# Residue replacements in a minibinder against RecU

The target was the Holliday junction resolvase RecU from Mycoplasma phocimorsus.

Target sequence: MNINNKNNGMLLESLIDLSIEKYAQFDLALISKNYVPIKFKHSQQKNLYQGQIISKAIVDYSGIYNGKFIAFDAKSTVLNEFYTKNIKKHQHEYLLRANALKGICFYIIAFLNQQKFFIVNVKNISLSKSKYSIEEIKKIGKTISLVLPGYLDFLSKIDK

Starting minibinder sequence: MEEILKSFPKETVEVMYEVAVDELEKNPDGDFDEIKKEVKKQLKKELGSDDLDKKVDELFAEFKKLYSSPKAVKESLMVFLYFFL

Here is the predicted structure of the unmutated complex.
Amino acid sequence: MNINNKNNGMLLESLIDLSIEKYAQFDLALISKNYVPIKFKHSQQKNLYQGQIISKAIVDYSGIYNGKFIAFDAKSTVLNEFYTKNIKKHQHEYLLRANALKGICFYIIAFLNQQKFFIVNVKNISLSKSKYSIEEIKKIGKTISLVLPGYLDFLSKIDK
Amino acid sequence: MEEILKSFPKETVEVMYEVAVDELEKNPDGDFDEIKKEVKKQLKKELGSDDLDKKVDELFAEFKKLYSSPKAVKESLMVFLYFFL
């Protein structure tokens, strides 16, 4: 439908893929991309297999960094504001729970037309607030640097 | 590689970006050099010449050094072109 939204998700996803590869290459973190889980059921009565989506993907990414569990979602927009309707409630709730268990849980938020990237701890985002301006995101999060030829150094902002 | 990109017309960089995006959508694990071949093909069609082919080869050789994975190399190209434009 909206080709800009589709292509915009590809750009941020690619940046994160490259970042994950760099972090693994230097033994700094191991991060996995989580996909929609599918369970194949064997029908007892029919000897058939059924593909069932057994749950929504809880979060897009999770892994280990400095001995701690990390989990995060990546969100991009071509707008100059971030709308919280783009956050799935079950993902937000999972990140809050994992954060309460002392995991490091956050969103990576990209304003693609402004070429600005932020890491925001999950506890600083409220789903009751409909939108955040770039300046509001900057206040509640930290700016991530793009490192050419192309990855985001988001883990360095966690330690600060 | 940024110097090589500055030597191209902006429209040429836009063609490279569009081809890279299309390849990543359709064949993410495919050969990186397929992007190069398609870029040369489209530039010859649009410009009526192969005057830029050597510079395209030079640029793609630089990106090919960055990662061993074809997908990662394509992603690196797409990302760099996006931010160059």
């Amino acid at each position: 439908m909206n080709i800009n939204n589709k292509n915009n998700g590809m750009l941020l996803e690619s940046l994160i893929d490259l970042s994950i590869e760099k972090y693994a290459q230097f033994d700094l973190a191991l991060i996995s991309k989580n996909y929609v889980p599918i369970k194949f059921k064997h029908s007892q009565q029919k000897n058939l297999y059924q593909g069932q989506i057994i749950s929504k993907a809880i979060v897009d990414y999770s892994g280990i960094y400095n001995g701690k569990f990390i989990a995060f979602d990546a969100k991009s927009t071509v707008l100059n504001e971030f709308y919280t309707k783009n956050i799935k409630k079950h993902q937000h709730e999972y990140l809050l729970r994992a954060n309460a268990l002392k995991g490091i849980c956050f969103y990576i938020i990209a304003f693609l037309n402004q070429q600005k990237f932020f890491i925001v701890n999950v506890k600083n985002i409220s789903l009751s607030k409909s939108k955040y301006s770039i300046e509001e995101i900057k206040k509640i999060g930290k700016t991530i640097s793009l490192v050419l030829p192309g990855y985001l150094d988001f883990l360095s902002k966690i330690d600060k | 590689m940024e110097e090589i990109l500055k030597s191209f017309p902006k429209e040429t960089v836009e063609v490279m970006y569009e081809v890279a995006v299309d390849e990543l959508e359709k064949n993410p694990d495919g050969d990186f050099d397929e992007i190069k071949k398609e870029v040369k093909k489209q530039l010859k069609k649009e410009l009526g010449s192969d005057d830029l082919d050597k510079k395209v080869d030079e640029l793609f050789a630089e990106f090919k050094k960055l990662y061993s994975s074809p997908k990662a190399v394509k992603e690196s190209l797409m990302v760099f072109l996006y931010f160059f434009l």

All structures and binding effects described here come from computation, and none was measured.

Trial 1. The replacement E75Q was predicted to strengthen binding. Glu75, in the binder's fifth helix, had hydrogen bonded to target Ser14 and rested against Leu18, but its negative charge lay close to that of target Asp17. Glutamine kept the Ser14 and Leu18 contacts and formed a hydrogen bond to Asp17 as well. A neutral amide of the same length probably turned a repulsion into an attraction. This design became the running best.

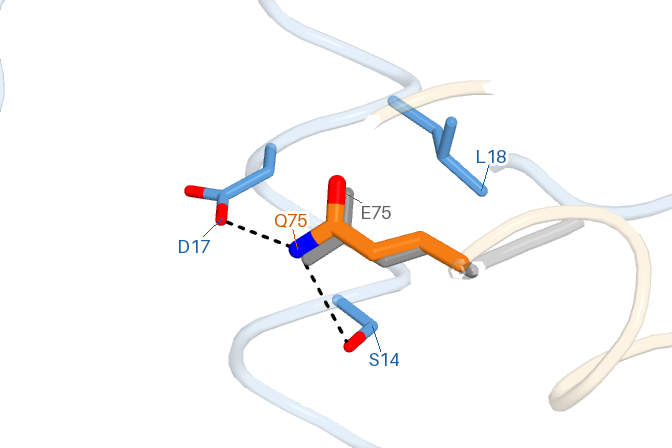
E75Q near target Ser14, Asp17 and Leu18, with the old side chain in gray, the new one in orange and target residues in blue. These views use one predicted model apiece and draw its polar contacts as dashes; the description keeps to bonds found in a majority of the models.

Trial 2. With M78R, predicted affinity was much lower. Binder Met78, also in the fifth helix, had lain against target Met10 and Leu11. Arginine still touched Leu11 and hydrogen bonded to the backbone of target Asn7 and Gly9, but it left Met10, as did binder Glu25. The new polar bonds apparently could not make up for a charge on this hydrophobic patch. Met78 stayed.

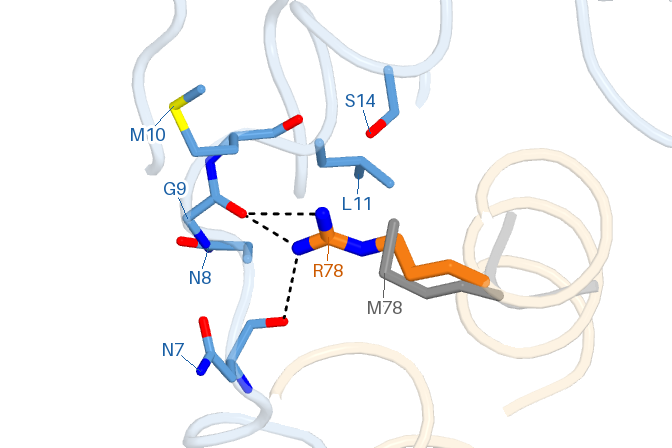
M78R with target Asn7, Asn8, Gly9, Met10, Leu11 and Ser14.

Trial 3. Together, E18V and Y82L gave a predicted loss. Binder position 18, in the second helix, made no lasting contact with the target as either residue. In the fifth helix, Leu82 touched target Leu11 as Tyr82 had, but neighboring Phe83 lost its contact with target Leu15. This trial alone could not divide the effect between the replacements, and neither was kept.

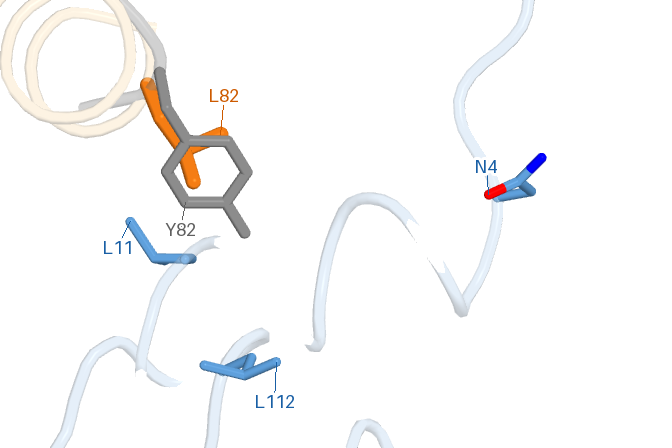
Y82L with target Asn4, Leu11 and Leu112.

Trial 4. V79E was predicted to weaken binding greatly. Binder Val79, midway along the fifth helix, had sat against Leu15 in a target helix. With glutamate there, the binder could not be placed reliably on the target, so no new contacts could be read. Burying a carboxylate against a leucine is costly, which is the likely explanation. Val79 was retained.

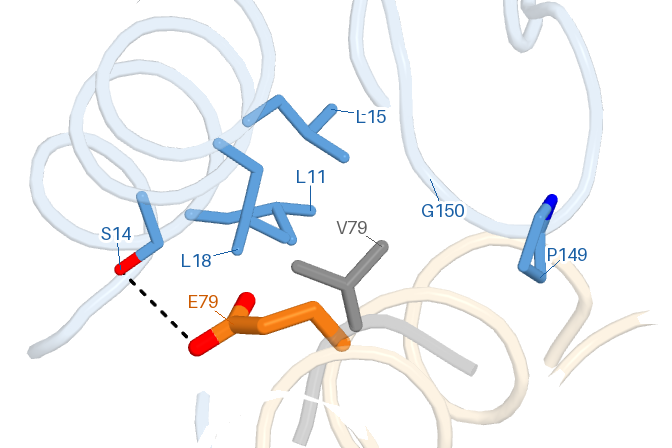
V79E with target Leu11, Ser14, Leu15, Leu18, Pro149 and Gly150.

Trial 5. Predicted binding was weaker after Y67V. From the loop before the binder's fifth helix, Tyr67 had reached target Leu18, Glu21 and Lys22. A tyrosine ring can cover both a leucine and the hydrocarbon stems of charged side chains. The short, branched valine held no consistent contact with the target and seemed a poor fit for this loop position. The running best was unchanged.

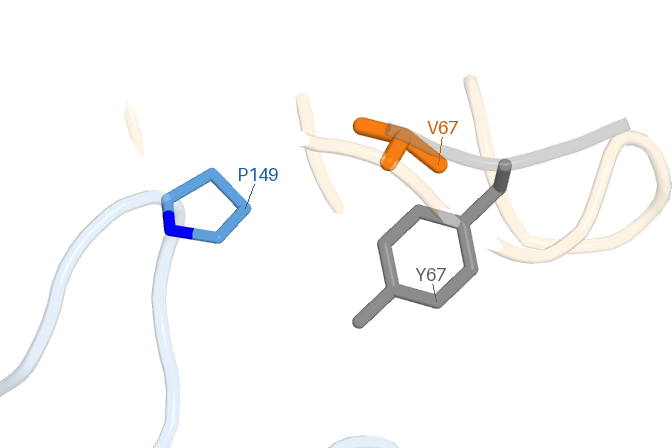
Y67V with target Pro149, the old binder overlaid on the new pose.

Trial 6. Y82L on its own lowered predicted affinity. Leucine kept the tyrosine's contact with target Leu11 and also reached Met1 and Ile3. However, binder Tyr17 lost target Ile3, and binder Phe83 again came away from target Leu15. This replacement was therefore enough to account for the result of trial 3. The aromatic ring may have helped seat the surrounding side chains, and Tyr82 was kept.

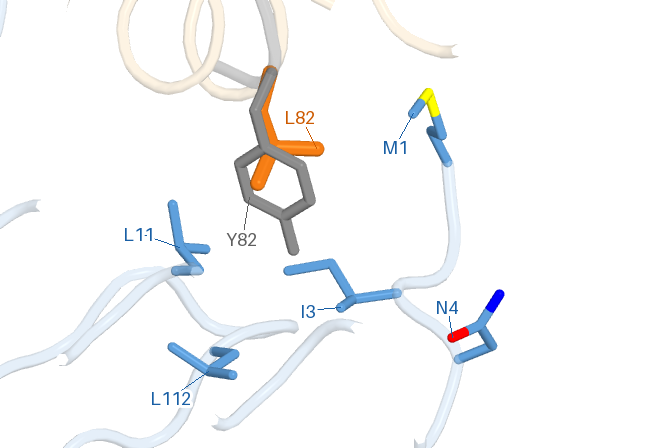
Y82L with target Met1, Ile3, Asn4, Leu11 and Leu112.

Trial 7. The pair K71L and L85N produced a predicted gain. Lys71, in the binder's fifth helix, had been near the like charge of target Lys33, whereas Leu71 was neutral and had no persistent target contact. At the binder's C-terminus, Leu85 had been clear of the target, and Asn85 only grazed target Met1. Elsewhere, binder Glu2 gained a contact with target Leu148, Phe83 with Leu112, and Phe84 with Leu146. Relief of repulsion and closer packing may both have helped, though neither replacement could be credited from this trial alone. Both entered the running best.

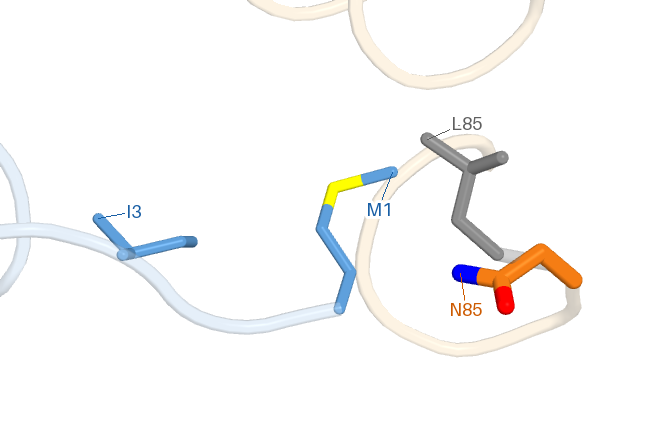
L85N with target Met1 and Ile3.

Trial 8. L71K, which restored the lysine while keeping Asn85, brought a large predicted loss. Neither residue at position 71 was in regular contact with the target, yet binder Gln75 lost its hydrogen bonds to target Ser14 and Asp17, and binder Glu25 left Met10. New contacts formed between binder Met1 and target Pro149, and from the backbone of binder Tyr67 and Ser68 to target Gln25 and Glu21, respectively. The comparison showed that Leu71 mattered in this design, although its own contacts did not explain why. It remained in place.

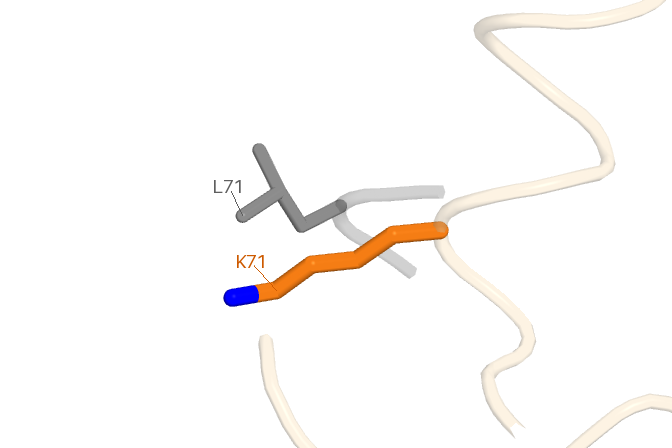
L71K, with no target residue near enough to be drawn.

Trial 9. Predicted affinity fell sharply with Y82V. In the running best, binder Tyr82 lay against target Ile3 and Leu11, and the valine variant yielded no trustworthy binding pose. Valine is smaller than leucine and less suited to a helix. Taken with trial 6, this suggested that the position needed the size or flat shape of a ring as well as hydrophobicity. Tyr82 again stayed.

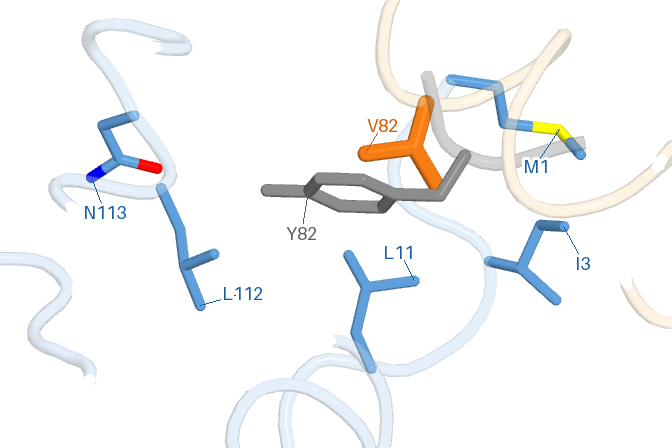
Y82V with target Met1, Ile3, Leu11, Leu112 and Asn113.

Trial 10. F80H made predicted binding far weaker. Binder Phe80, in the fifth helix, had covered Leu148 and Pro149 in a target loop. With histidine, the model of the complex was too uncertain to interpret. Histidine is aromatic but smaller and much more polar than phenylalanine, and these nonpolar side chains probably offered its nitrogens no partners. The replacement was dropped.

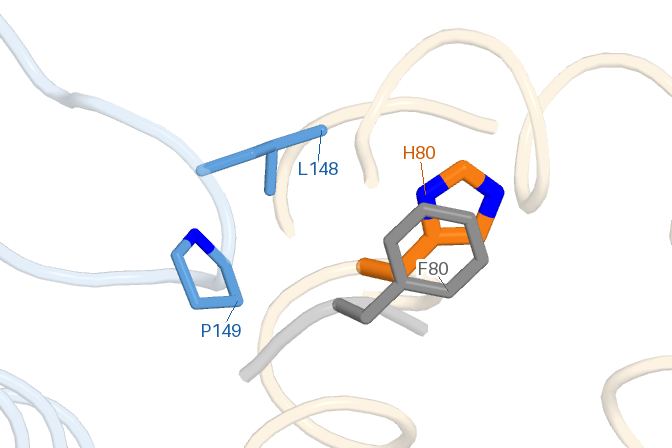
F80H with target Leu148 and Pro149.

Trial 11. Q75E, the reversal of the first replacement, was predicted to weaken binding substantially. Binder Gln75 had hydrogen bonded to target Ser14 and Asp17 and touched Leu18, while the glutamate variant had no dependable pose. A charged carboxylate cannot donate a hydrogen bond to Asp17 and would be expected to repel it, in agreement with trial 1. Gln75 was carried forward.

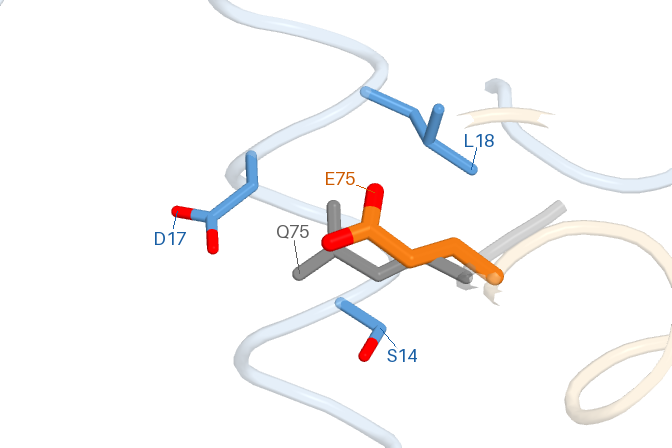
Q75E with target Ser14, Asp17 and Leu18.

Trial 12. Y67V, now made in the design carrying Leu71 and Asn85, gave a large predicted loss. Binder Tyr67 had contacted target Leu18 and Glu21, but the binder shifted and Val67 met target Pro149 instead. Binder Met1 also reached Pro149, while the Leu66 backbone and Ser68 formed hydrogen bonds to target Lys22 and Glu21, respectively. Meanwhile binder Gln75 lost its bonds to target Ser14 and Asp17, and Glu25 lost Met10. The new contacts appeared to be a poor exchange for the old ones, and the running best kept its tyrosine.

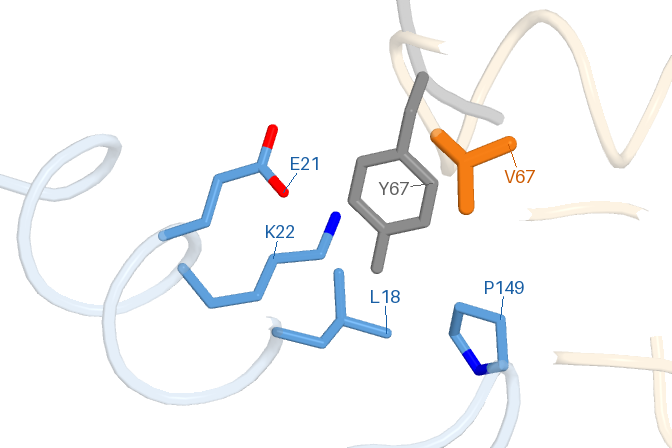
Y67V with target Leu18, Glu21, Lys22 and Pro149.

Trial 13. Combining E14H with Y67Q left predicted affinity about the same. Glu14, in the binder's second helix, had only brushed target Met1, and His14 made no sustained contact. Gln67 gave up the tyrosine's contacts with target Leu18 and Glu21, while binder Ser76 lost Leu18 and Phe80 lost Pro149. The contacts did not explain why this was tolerated. The loop may have accepted unbranched glutamine more readily than valine, or His14 may have offset a cost. Neither replacement was adopted.

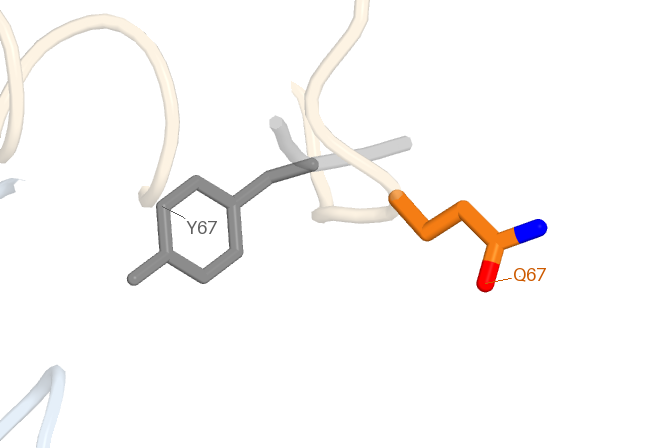
Y67Q, with the old binder overlaid on the new pose and no target residue near enough to be drawn.

Trial 14. With A72L, predicted affinity was higher. Ala72, early in the binder's fifth helix, had hardly reached target Leu18 and Glu21. Leucine fitted against both and extended to target Asp17. The larger side chain probably filled space that alanine had left open, covering Leu18 and the carbon stems of the acidic residues without adding a charge. This design became the running best.

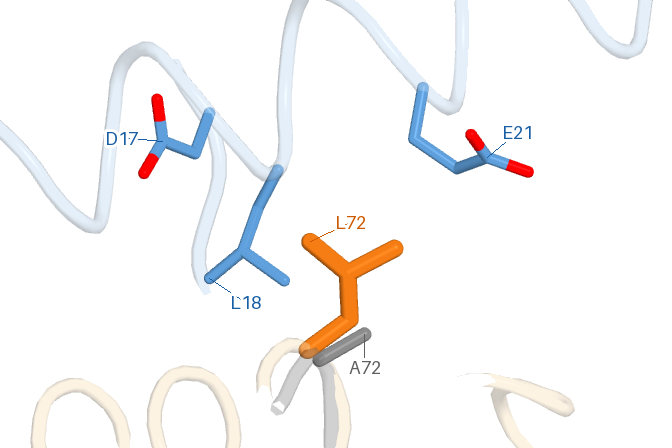
A72L with target Asp17, Leu18 and Glu21.

Trial 15. E23S made little difference to predicted binding. Position 23 lay in the binder's second helix, and neither glutamate nor serine there engaged the target in a lasting way. Removing a charge outside the contact surface thus had no evident effect, and Glu23 was left in place.

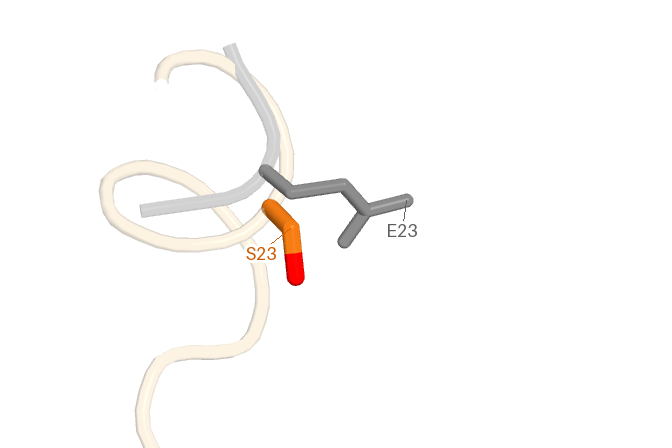
E23S, with no target residue near enough to be drawn.

Trial 16. Predicted affinity was essentially unchanged by E25L. Glu25, in the binder's second helix, had leaned on target Met10, and leucine kept that contact while adding target Lys6. Binder Val21 gained a contact with Met10 as binder Leu24 lost one. The packing around Met10 seemed to have been redistributed with no net benefit, and the running best kept Glu25.

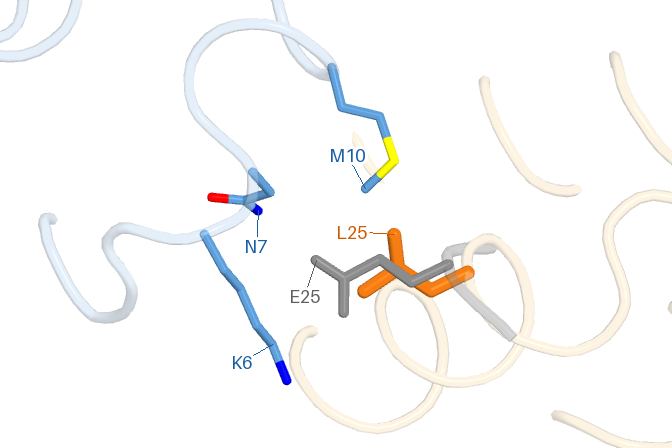
E25L with target Lys6, Asn7 and Met10.

Trial 17. F80H, repeated in the design carrying Leu72, was again predicted to weaken binding greatly. This time a pose could be read, and His80 held neither of the phenylalanine's contacts with target Leu148 and Pro149. Binder Leu66 also lost Pro149, and binder Leu24 and Glu25 left target Met10. Binder Ser68 gained hydrogen bonds to target Glu21, and Phe83 reached target Leu11. The spread of lost contacts suggested that Phe80 helped anchor the whole binder, and it was retained.

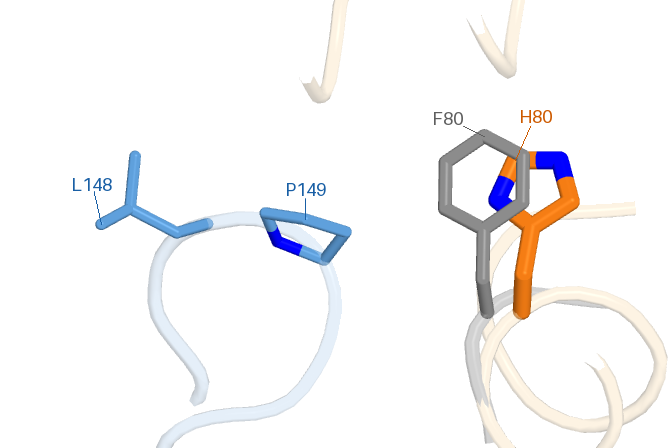
F80H with target Leu148 and Pro149.

The best design overall came from trial 14 and carried K71L, A72L, E75Q and L85N. Its predicted binding was much stronger than that of the starting design, and its interface was modelled with confidence.

Final minibinder sequence: MEEILKSFPKETVEVMYEVAVDELEKNPDGDFDEIKKEVKKQLKKELGSDDLDKKVDELFAEFKKLYSSPLLVKQSLMVFLYFFN

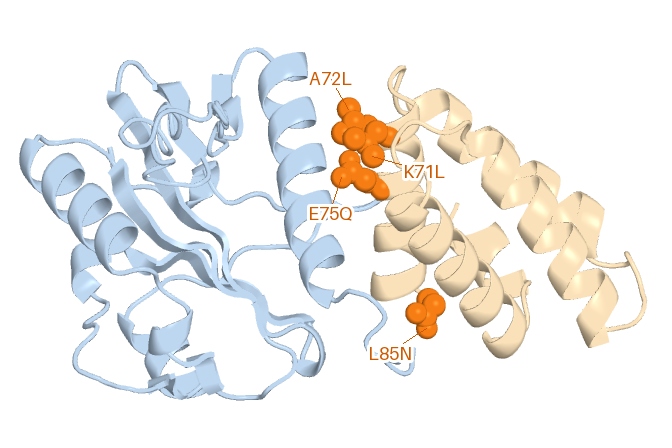
The final complex, with the target in pale blue, the binder in pale orange and the side chains that differ from the start as orange spheres.

For this target, the predictions favored a largely hydrophobic face on the binder's fifth helix. Met78 covered target Met10 and Leu11, Val79 met Leu15 and Gly150, and Phe80 covered Leu148 and Pro149. Position 82 did best with tyrosine, set against target Ile3 and Leu11. Binder Phe83 lay among target Leu15, Leu112, Gln115, Phe117 and Leu146, and Phe84 joined the target loop from Leu146 to Pro149, though neither was tested by replacement.

Near the target's acidic Asp17 and Glu21, the predictions favored neutral side chains with enough reach: glutamine at binder position 75 to hydrogen bond with Ser14 and Asp17, and leucine at 72 to cover Leu18. Leucine was also preferred to lysine at 71, despite making no direct contact. Tyr67 spanned target Leu18, Glu21 and Lys22, although glutamine was tolerated there alongside His14. Replacements at binder positions 23 and 25 mattered little.

The predictions argued against arginine at 78, glutamate at 75 or 79, histidine at 80, smaller aliphatic residues at 82 and valine at 67. Several of these made new contacts while disturbing established ones, so each replacement was best judged by what happened across the whole interface.